The nanobody in this study covers a surface of an Algoriphagus lipoprotein that is built mostly from loops, with a few strand residues and a short helical stretch. Every structure and outcome here is computed: each verdict rests on a prediction of the complex, and none on an experiment.

Target: MKINYLVAFATMLVFSFSCQEKENPIQACGVENPVANLTWLNERVEELESTEFGRNYSYISEVLYQGQTLFMEGNCCPNCNSVFTYYDCQGNLFEDEIASTEVTENKLIWKSESSLCTVGE

Starting nanobody: QVQLQESGGGLVQAGGSLRLSCAGSGRWSSVEKVAWFRQAPGKEREFVSSIQLGFGITVYRDSVKGRFTIARDNAANAVYLQMNSLKPEDTAVYYCAAQVAFEKEFYWGQGTQVTVSS

Co-folded model of the target and the binder:
Amino acid sequence: MKINYLVAFATMLVFSFSCQEKENPIQACGVENPVANLTWLNERVEELESTEFGRNYSYISEVLYQGQTLFMEGNCCPNCNSVFTYYDCQGNLFEDEIASTEVTENKLIWKSESSLCTVGE
Amino acid sequence: QVQLQESGGGLVQAGGSLRLSCAGSGRWSSVEKVAWFRQAPGKEREFVSSIQLGFGITVYRDSVKGRFTIARDNAANAVYLQMNSLKPEDTAVYYCAAQVAFEKEFYWGQGTQVTVSS
């Protein structure tokens, strides 16, 4: 409620204001269950669930690319080209072409319950 | 360029097993997906199974789920199809196909014959 700038003429509160933590872009995605807790990602998942292709073949993973957390949308469609779309933590498209072999620490975070994609087999 | 060579086909009795191999050469490190297809005489080529090499995500045709297992060996530049509980309807030429990052072209092997006798 109160801004302590009147107390800022006392030196102690100025130092508490300057102790702000550094922003860490990777930590901005540090939510548990991102599909439920990132609004843009929840909306994307609902869109994918609305189509037969999305239900059968689409999936989303959390991956690491050059130290940055990205969300990767891919598919396991048998006769389709491998197309990967990458989003940053805020849901912006990551414009660079990234081969799926260039990312690490892949963690599958969504596929439909009716999905034909299988992990770990 | 990626070149693919299938092996491991042959004649087997119903209920038996075979293991197919798809060995790759060339730009294997750029391959993102390997799939198995099959084609019986007089029929269209049909999907059997696929694996994405970076993540191990797989998909199977319904009629082979629980009987066939696709696996990768990235160190050997190879993908395998373990086929168990084989049925006469599995008789076909089996092809592997590879998809390379940022290319639209699929690379195909020459095929290997699988014959399942009753």

Residues are numbered sequentially along each chain, without an antibody numbering scheme. At the outset, the binder's CDR2 lies along target Y59 and the C-terminal tail, CDR1 reaches target F84 and S100, and CDR3 meets target N81, S82 and E97–A99. Replacements always refer to the binder, and each variant is compared with the baseline, the best design up to that point.

## Variant 1: positions 52, 57 and 99

Q52→Y/I57→H/Q99→D is predicted to destabilize the complex. In the baseline, binder Q52 hydrogen-bonds to target Y59 and the N75 backbone, binder I57 rests against target Y59 and C117, and binder Q99 bonds to target N81 and S82. The variant cannot be placed reliably on the target, and no single replacement can be blamed.

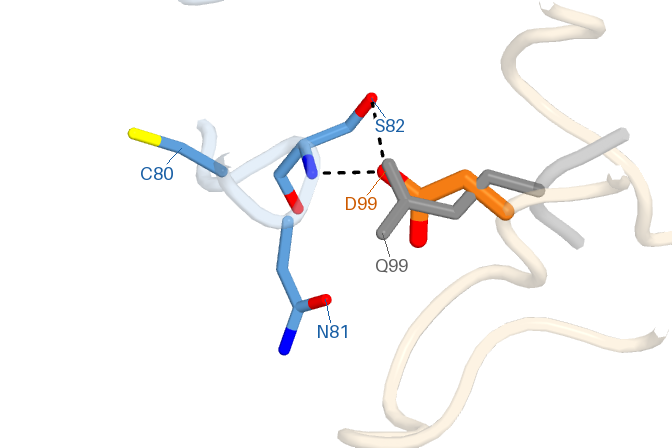
Q99→D beside target C80, N81 and S82, with the old side chain gray, the new one orange and target residues blue. These views use one predicted model apiece and draw its polar contacts as dashes; the text follows the consensus of the predictions, so the two can differ.

## Variant 2: positions 56 and 99

G56→F/Q99→P is predicted to diminish binding. Binder G56 in CDR2 only grazes the target's tail, while binder Q99 in CDR3 supplies hydrogen bonds that proline's side chain cannot make. Their loss or the new ring's bulk could matter, but the modelled arrangement is too uncertain to tell.

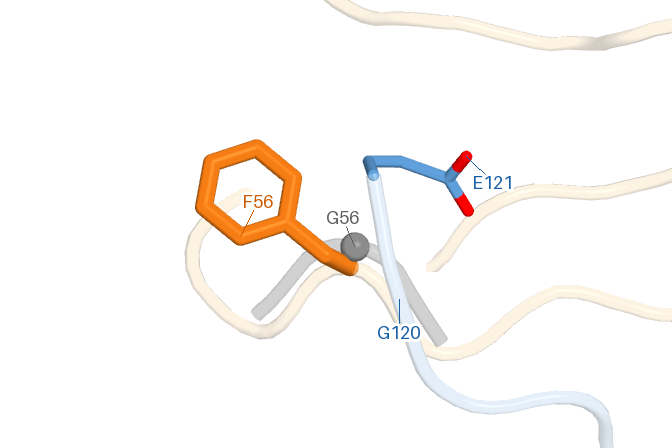
G56→F near target G120 and E121.

## Variant 3: position 55

F55→N is predicted to stabilize the complex greatly. The CDR2 phenylalanine lay against target M72, S100, V103 and N106; asparagine gives up these contacts and hydrogen-bonds to target Y59, as binder Q52 ceases to do. Binder E32 also settles against target S100. This partly polar site apparently suits a compact amide better than an aromatic ring. N55 enters the baseline.

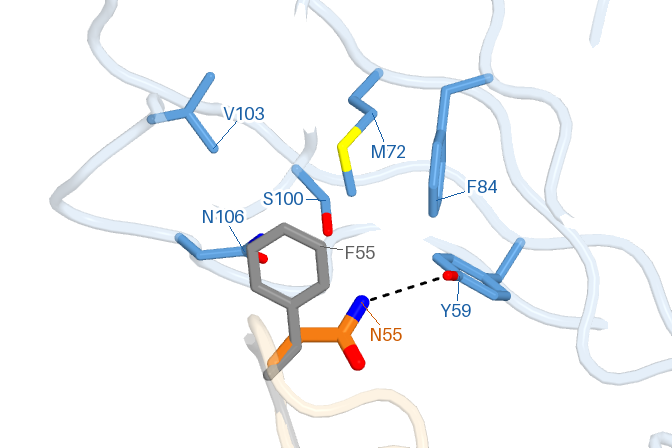
F55→N among target Y59, M72, F84, S100, V103 and N106.

## Variant 4: positions 55 and 102

With N55→S/F102→D, predicted binding diminishes. Serine keeps the hydrogen bond to target Y59. In CDR3, however, a ring that covered target E97, I98 and A99 gives way to a carboxylate close to E97. Lost packing and repulsion between like charges are plausible causes, though the serine may contribute.

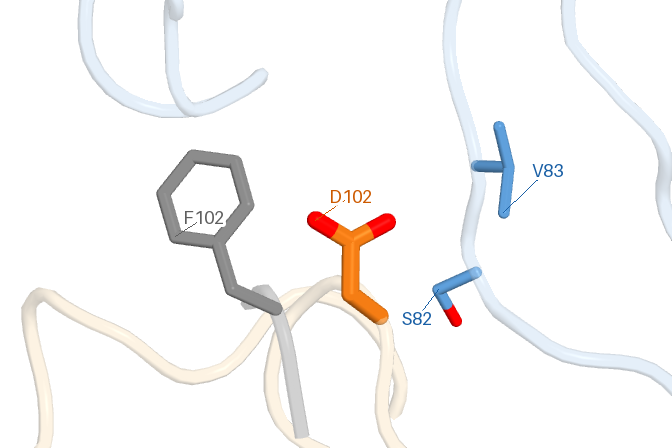
F102→D near target S82 and V83, with the old binder laid onto the new pose.

## Variant 5: positions 32, 56 and 104

E32→F/G56→R/K104→D is predicted to boost binding. In CDR1, phenylalanine stays against target S82 and F84 but gives up the glutamate's hydrogen bonds to target S100. Arginine retains the main-chain bond to target G120, lies along G120 and E121, and bonds to the E121 backbone. Binder D104 lacks the lysine's contact with target N81.

Nearby, binder K33 switches from the backbone of target C77 and C80 to S82, and binder Q52 regains target Y59. The credit cannot be divided, and all three replacements carry forward.

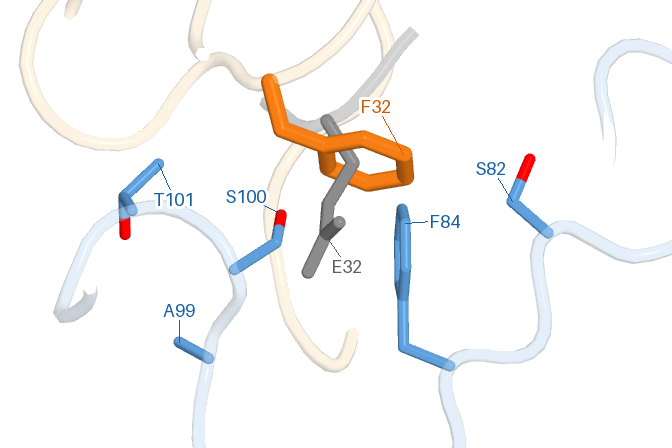
E32→F beside target S82, F84, A99, S100 and T101.

## Variant 6: positions 33 and 54

A sharp destabilization is predicted for K33→Y/G54→I. Tyrosine loses the lysine's hydrogen bond to target S82 and only brushes the surrounding loop, while isoleucine makes glancing contact with target S100, V103 and N106. Binder N55 and I57 also lose contact with target N106 and L108, respectively. The added bulk seems to disturb CDR2 without finding a snug fit of its own.

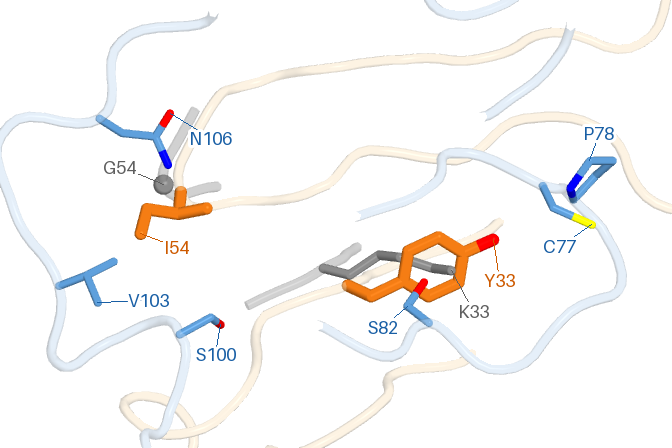
K33→Y/G54→I with target C77, P78, S82, S100, V103 and N106.

## Variant 7: positions 55, 56 and 99

N55→H/R56→S/Q99→Y is predicted to diminish binding severely. The original binder residues hydrogen-bond to target Y59, the tail and S82, respectively, so separate parts of the interface change at once. No dependable binding geometry emerges to show which matters most.

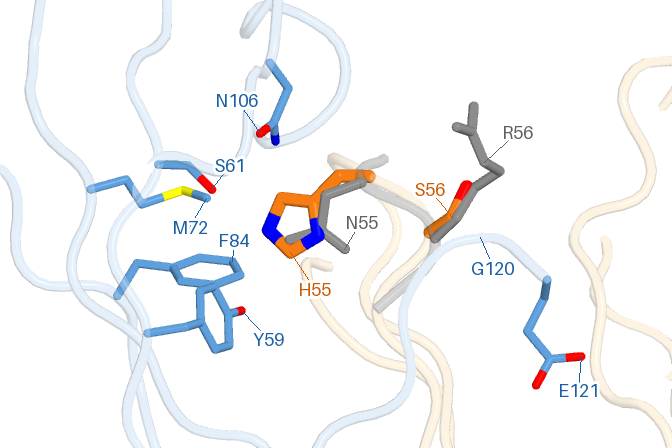
N55→H/R56→S with target Y59, S61, M72, F84, N106, G120 and E121.

## Variant 8: positions 57, 58 and 102

For I57→F/T58→S/F102→I, the prediction is a much less stable complex. In the baseline, binder I57 fits among target Y59, L108 and C117, binder T58 bonds to target T118, and binder F102 covers target E97–A99. Each replacement preserves polarity but alters shape, which may be enough to spoil the fit; the variant's placement is too doubtful to confirm this.

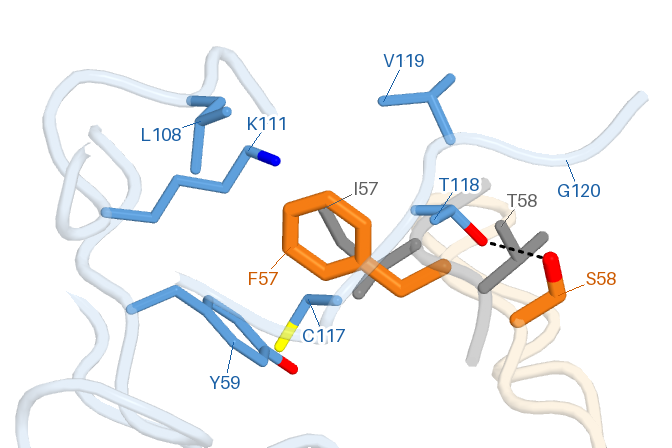
I57→F/T58→S with target Y59, L108, K111 and C117–G120.

## Variant 9: positions 56 and 102

R56→H/F102→E is predicted to destabilize the complex. Histidine reproduces the arginine's contacts with target G120 and E121. Glutamate keeps only target A99 from the patch that phenylalanine covered, and binder I57 loses target L108. As in variant 4, an acid at binder position 102 accompanies a decline, suggesting a poor match to the surface around target E97, although neither variant isolates it.

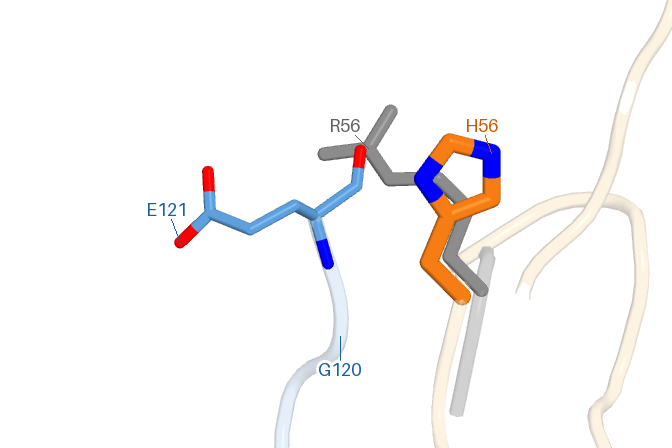
R56→H beside target G120 and E121.

## Variant 10: positions 59, 101 and 102

Predicted binding falls steeply with V59→S/A101→I/F102→L. Binder V59 in CDR2 touches target C76, while binder A101 and F102 share target A99. Serine removes nonpolar surface, isoleucine adds bulk and leucine replaces a flat ring. Any of these might hurt, and the model offers no trustworthy complex to inspect.

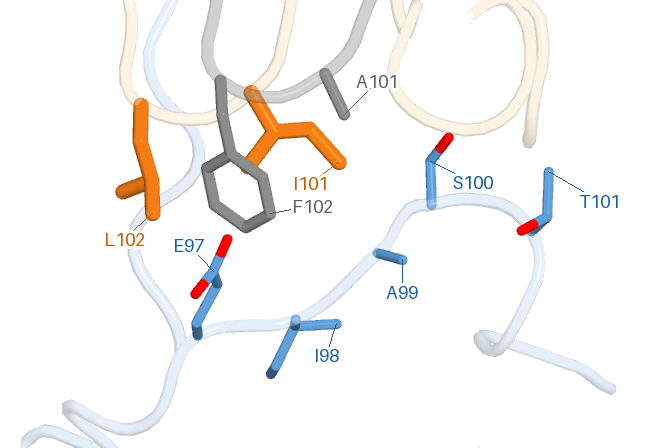
A101→I/F102→L beside target E97–T101.

## Variant 11: position 99

Q99→R is predicted to diminish binding. Glutamine hydrogen-bonds to target S82, whereas arginine only skims target C80 and S82. Arginine is a capable hydrogen-bond donor, but the shorter, neutral amide probably has the better reach and geometry for this loop.

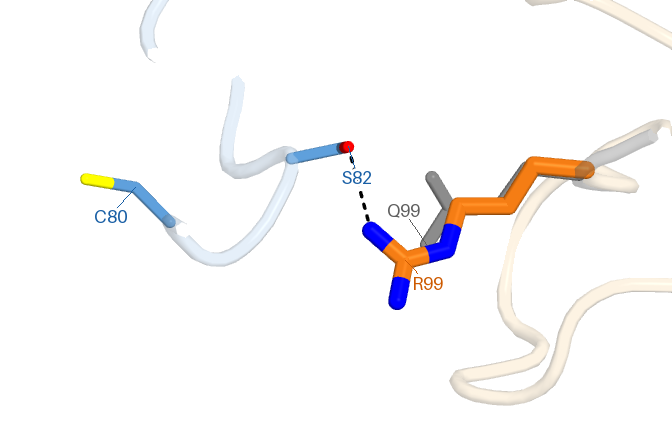
Q99→R near target C80 and S82.

## Variant 12: positions 28, 55 and 56

W28→Y/N55→F/R56→G is predicted to destabilize the complex strongly. Binder W28 in CDR1 has no persistent contact with the target. The other replacements restore starting residues, removing the asparagine that bonds to target Y59 and the arginine that lies along target E121. The decline agrees with variant 3, but the resulting arrangement is too uncertain to interpret.

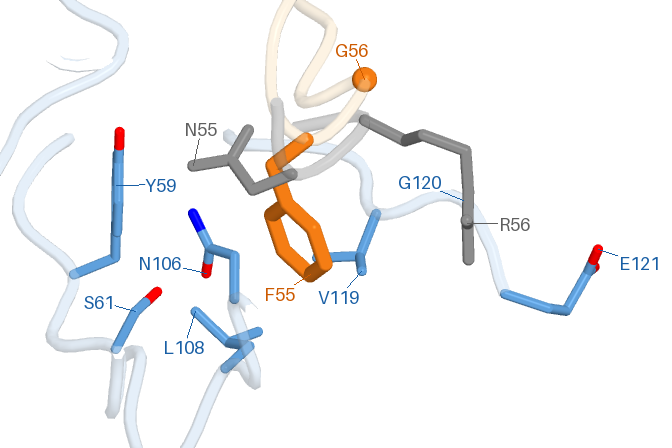
N55→F/R56→G with target Y59, S61, N106, L108 and V119–E121.

## Variant 13: positions 55 and 105

N55→Q/E105→D is predicted to stabilize the complex. Longer by one methylene, glutamine lies against target Y59, M72 and N106, and its hydrogen bond goes to N106 instead of Y59. It seems to recover some of the original phenylalanine's packing while staying polar. Neither acid at binder position 105 in CDR3 engages the target steadily, so glutamine is the likelier cause, though it is not tested alone. Both replacements join the baseline.

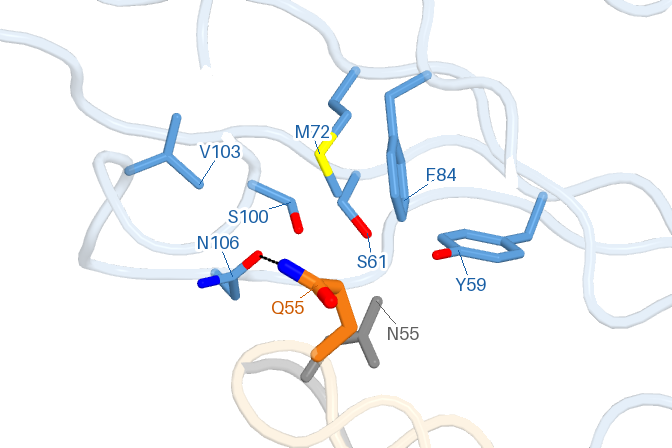
N55→Q among target Y59, S61, M72, F84, S100, V103 and N106.

## Variant 14: positions 32, 55 and 105

F32→E/Q55→F/D105→E lowers the predicted stability of the complex. Glutamate at binder position 32 regains its bonds to target S100, and position 105 still makes no lasting contact. Phenylalanine spreads across target V63, M72, F84, S100, V103 and N106 but cannot keep the hydrogen bond to N106. Binder K33 and R56 also lose their bonds to target S82 and E121. Broader contact apparently fails to repay the lost polar interactions.

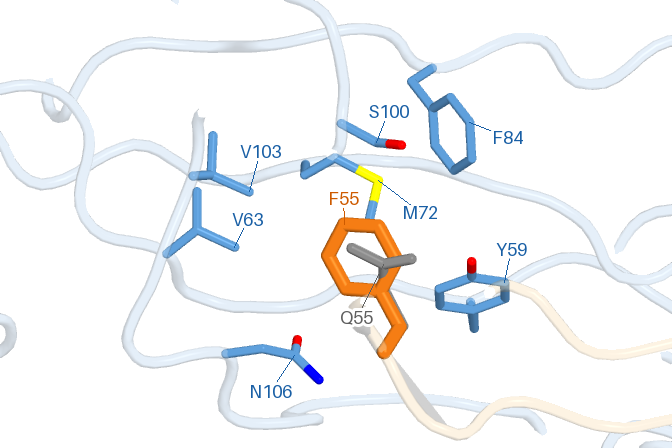
Q55→F among target Y59, V63, M72, F84, S100, V103 and N106.

## Variant 15: position 58

T58→S leaves predicted binding essentially unchanged, and the baseline keeps threonine. Serine preserves the main-chain pairing with target T118 while shedding the other hydrogen bonds to that residue. The pairing is therefore probably what counts, which also makes this replacement an unlikely sole cause of the decline in variant 8.

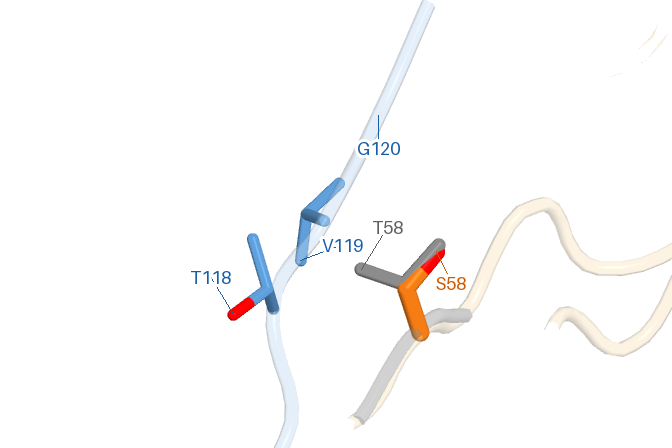
T58→S beside target T118, V119 and G120.

## Variant 16: position 57

I57→E is predicted to diminish binding drastically. Isoleucine occupies a nonpolar niche formed by target Y59, L108 and C117, and with glutamate the model finds no convincing placement. Burying a charge there would be costly. Histidine and phenylalanine also appeared here in declining variants, alongside other replacements, so the niche may select for aliphatic shape as well as hydrophobicity.

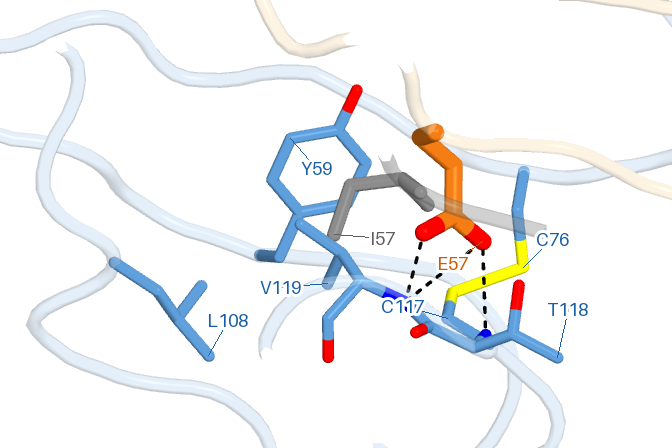
I57→E with target Y59, C76, L108 and C117–V119.

## Variant 17: position 56

A large loss of predicted stability follows R56→P. Proline keeps the main-chain bond to target G120 and still touches the tail, but loses the bond to the backbone of target E121, which binder R72 now engages. Binder Q55 meanwhile loses target M72 and its bond to N106. Since earlier baselines accommodated glycine here, proline's rigid backbone may be distorting CDR2.

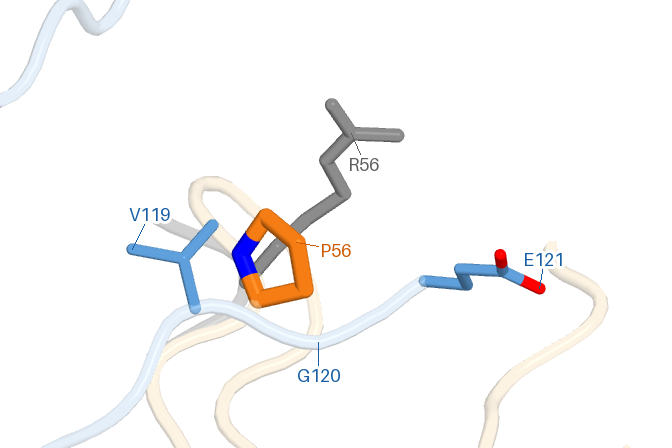
R56→P beside target V119, G120 and E121.

## Variant 18: positions 32, 55 and 106

F32→E/Q55→N/F106→D is predicted to have little net effect, so the baseline stands. Glutamate trades contact with target S82 and F84 for bonds to target S100. Asparagine bonds to target Y59 as binder Q52 lets go of it, and binder position 106 in CDR3 has no stable contact in either form. This looks like an alternative network of similar merit, though opposing effects could cancel.

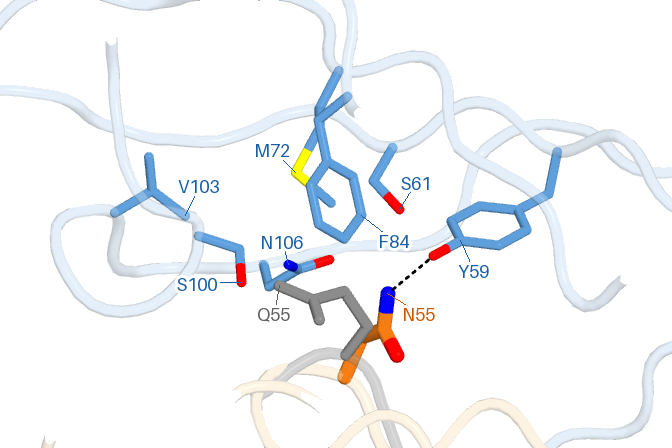
Q55→N among target Y59, S61, M72, F84, S100, V103 and N106.

## What the target favors

The best design is variant 13, which carries E32→F/F55→Q/G56→R/K104→D/E105→D relative to the start. Its interface is modelled with confidence, and it is predicted to bind far better than the starting nanobody.

Final nanobody: QVQLQESGGGLVQAGGSLRLSCAGSGRWSSVFKVAWFRQAPGKEREFVSSIQLGQRITVYRDSVKGRFTIARDNAANAVYLQMNSLKPEDTAVYYCAAQVAFEDDFYWGQGTQVTVSS

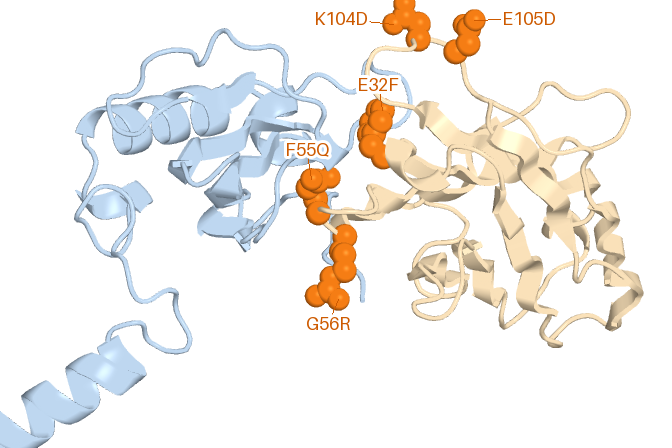
The whole final complex, with the target pale blue, the binder pale orange and side chains that differ from the start as orange spheres.

The predictions favor an interface centered on CDR2. Binder position 55 does best with an amide, glutamine or asparagine, near target Y59 and N106. Position 57 favors isoleucine against target Y59, L108 and C117. Positions 56 and 58 pair through their main chains with the target's tail, with arginine suiting the former and threonine or serine the latter.

Around this core, the predictions support keeping binder Q99 and, less certainly, K33 as polar partners for target S82, and binder F102 over target E97–A99. Binder position 32 accommodates phenylalanine or glutamate, depending on its neighbors.

The clearest things to avoid in the binder are phenylalanine at 55, proline at 56, a negative charge at 57 and arginine at 99. Acids at 102 and bulky rings or branches at 33 and 54 also look unfavorable, though that evidence comes only from combined replacements.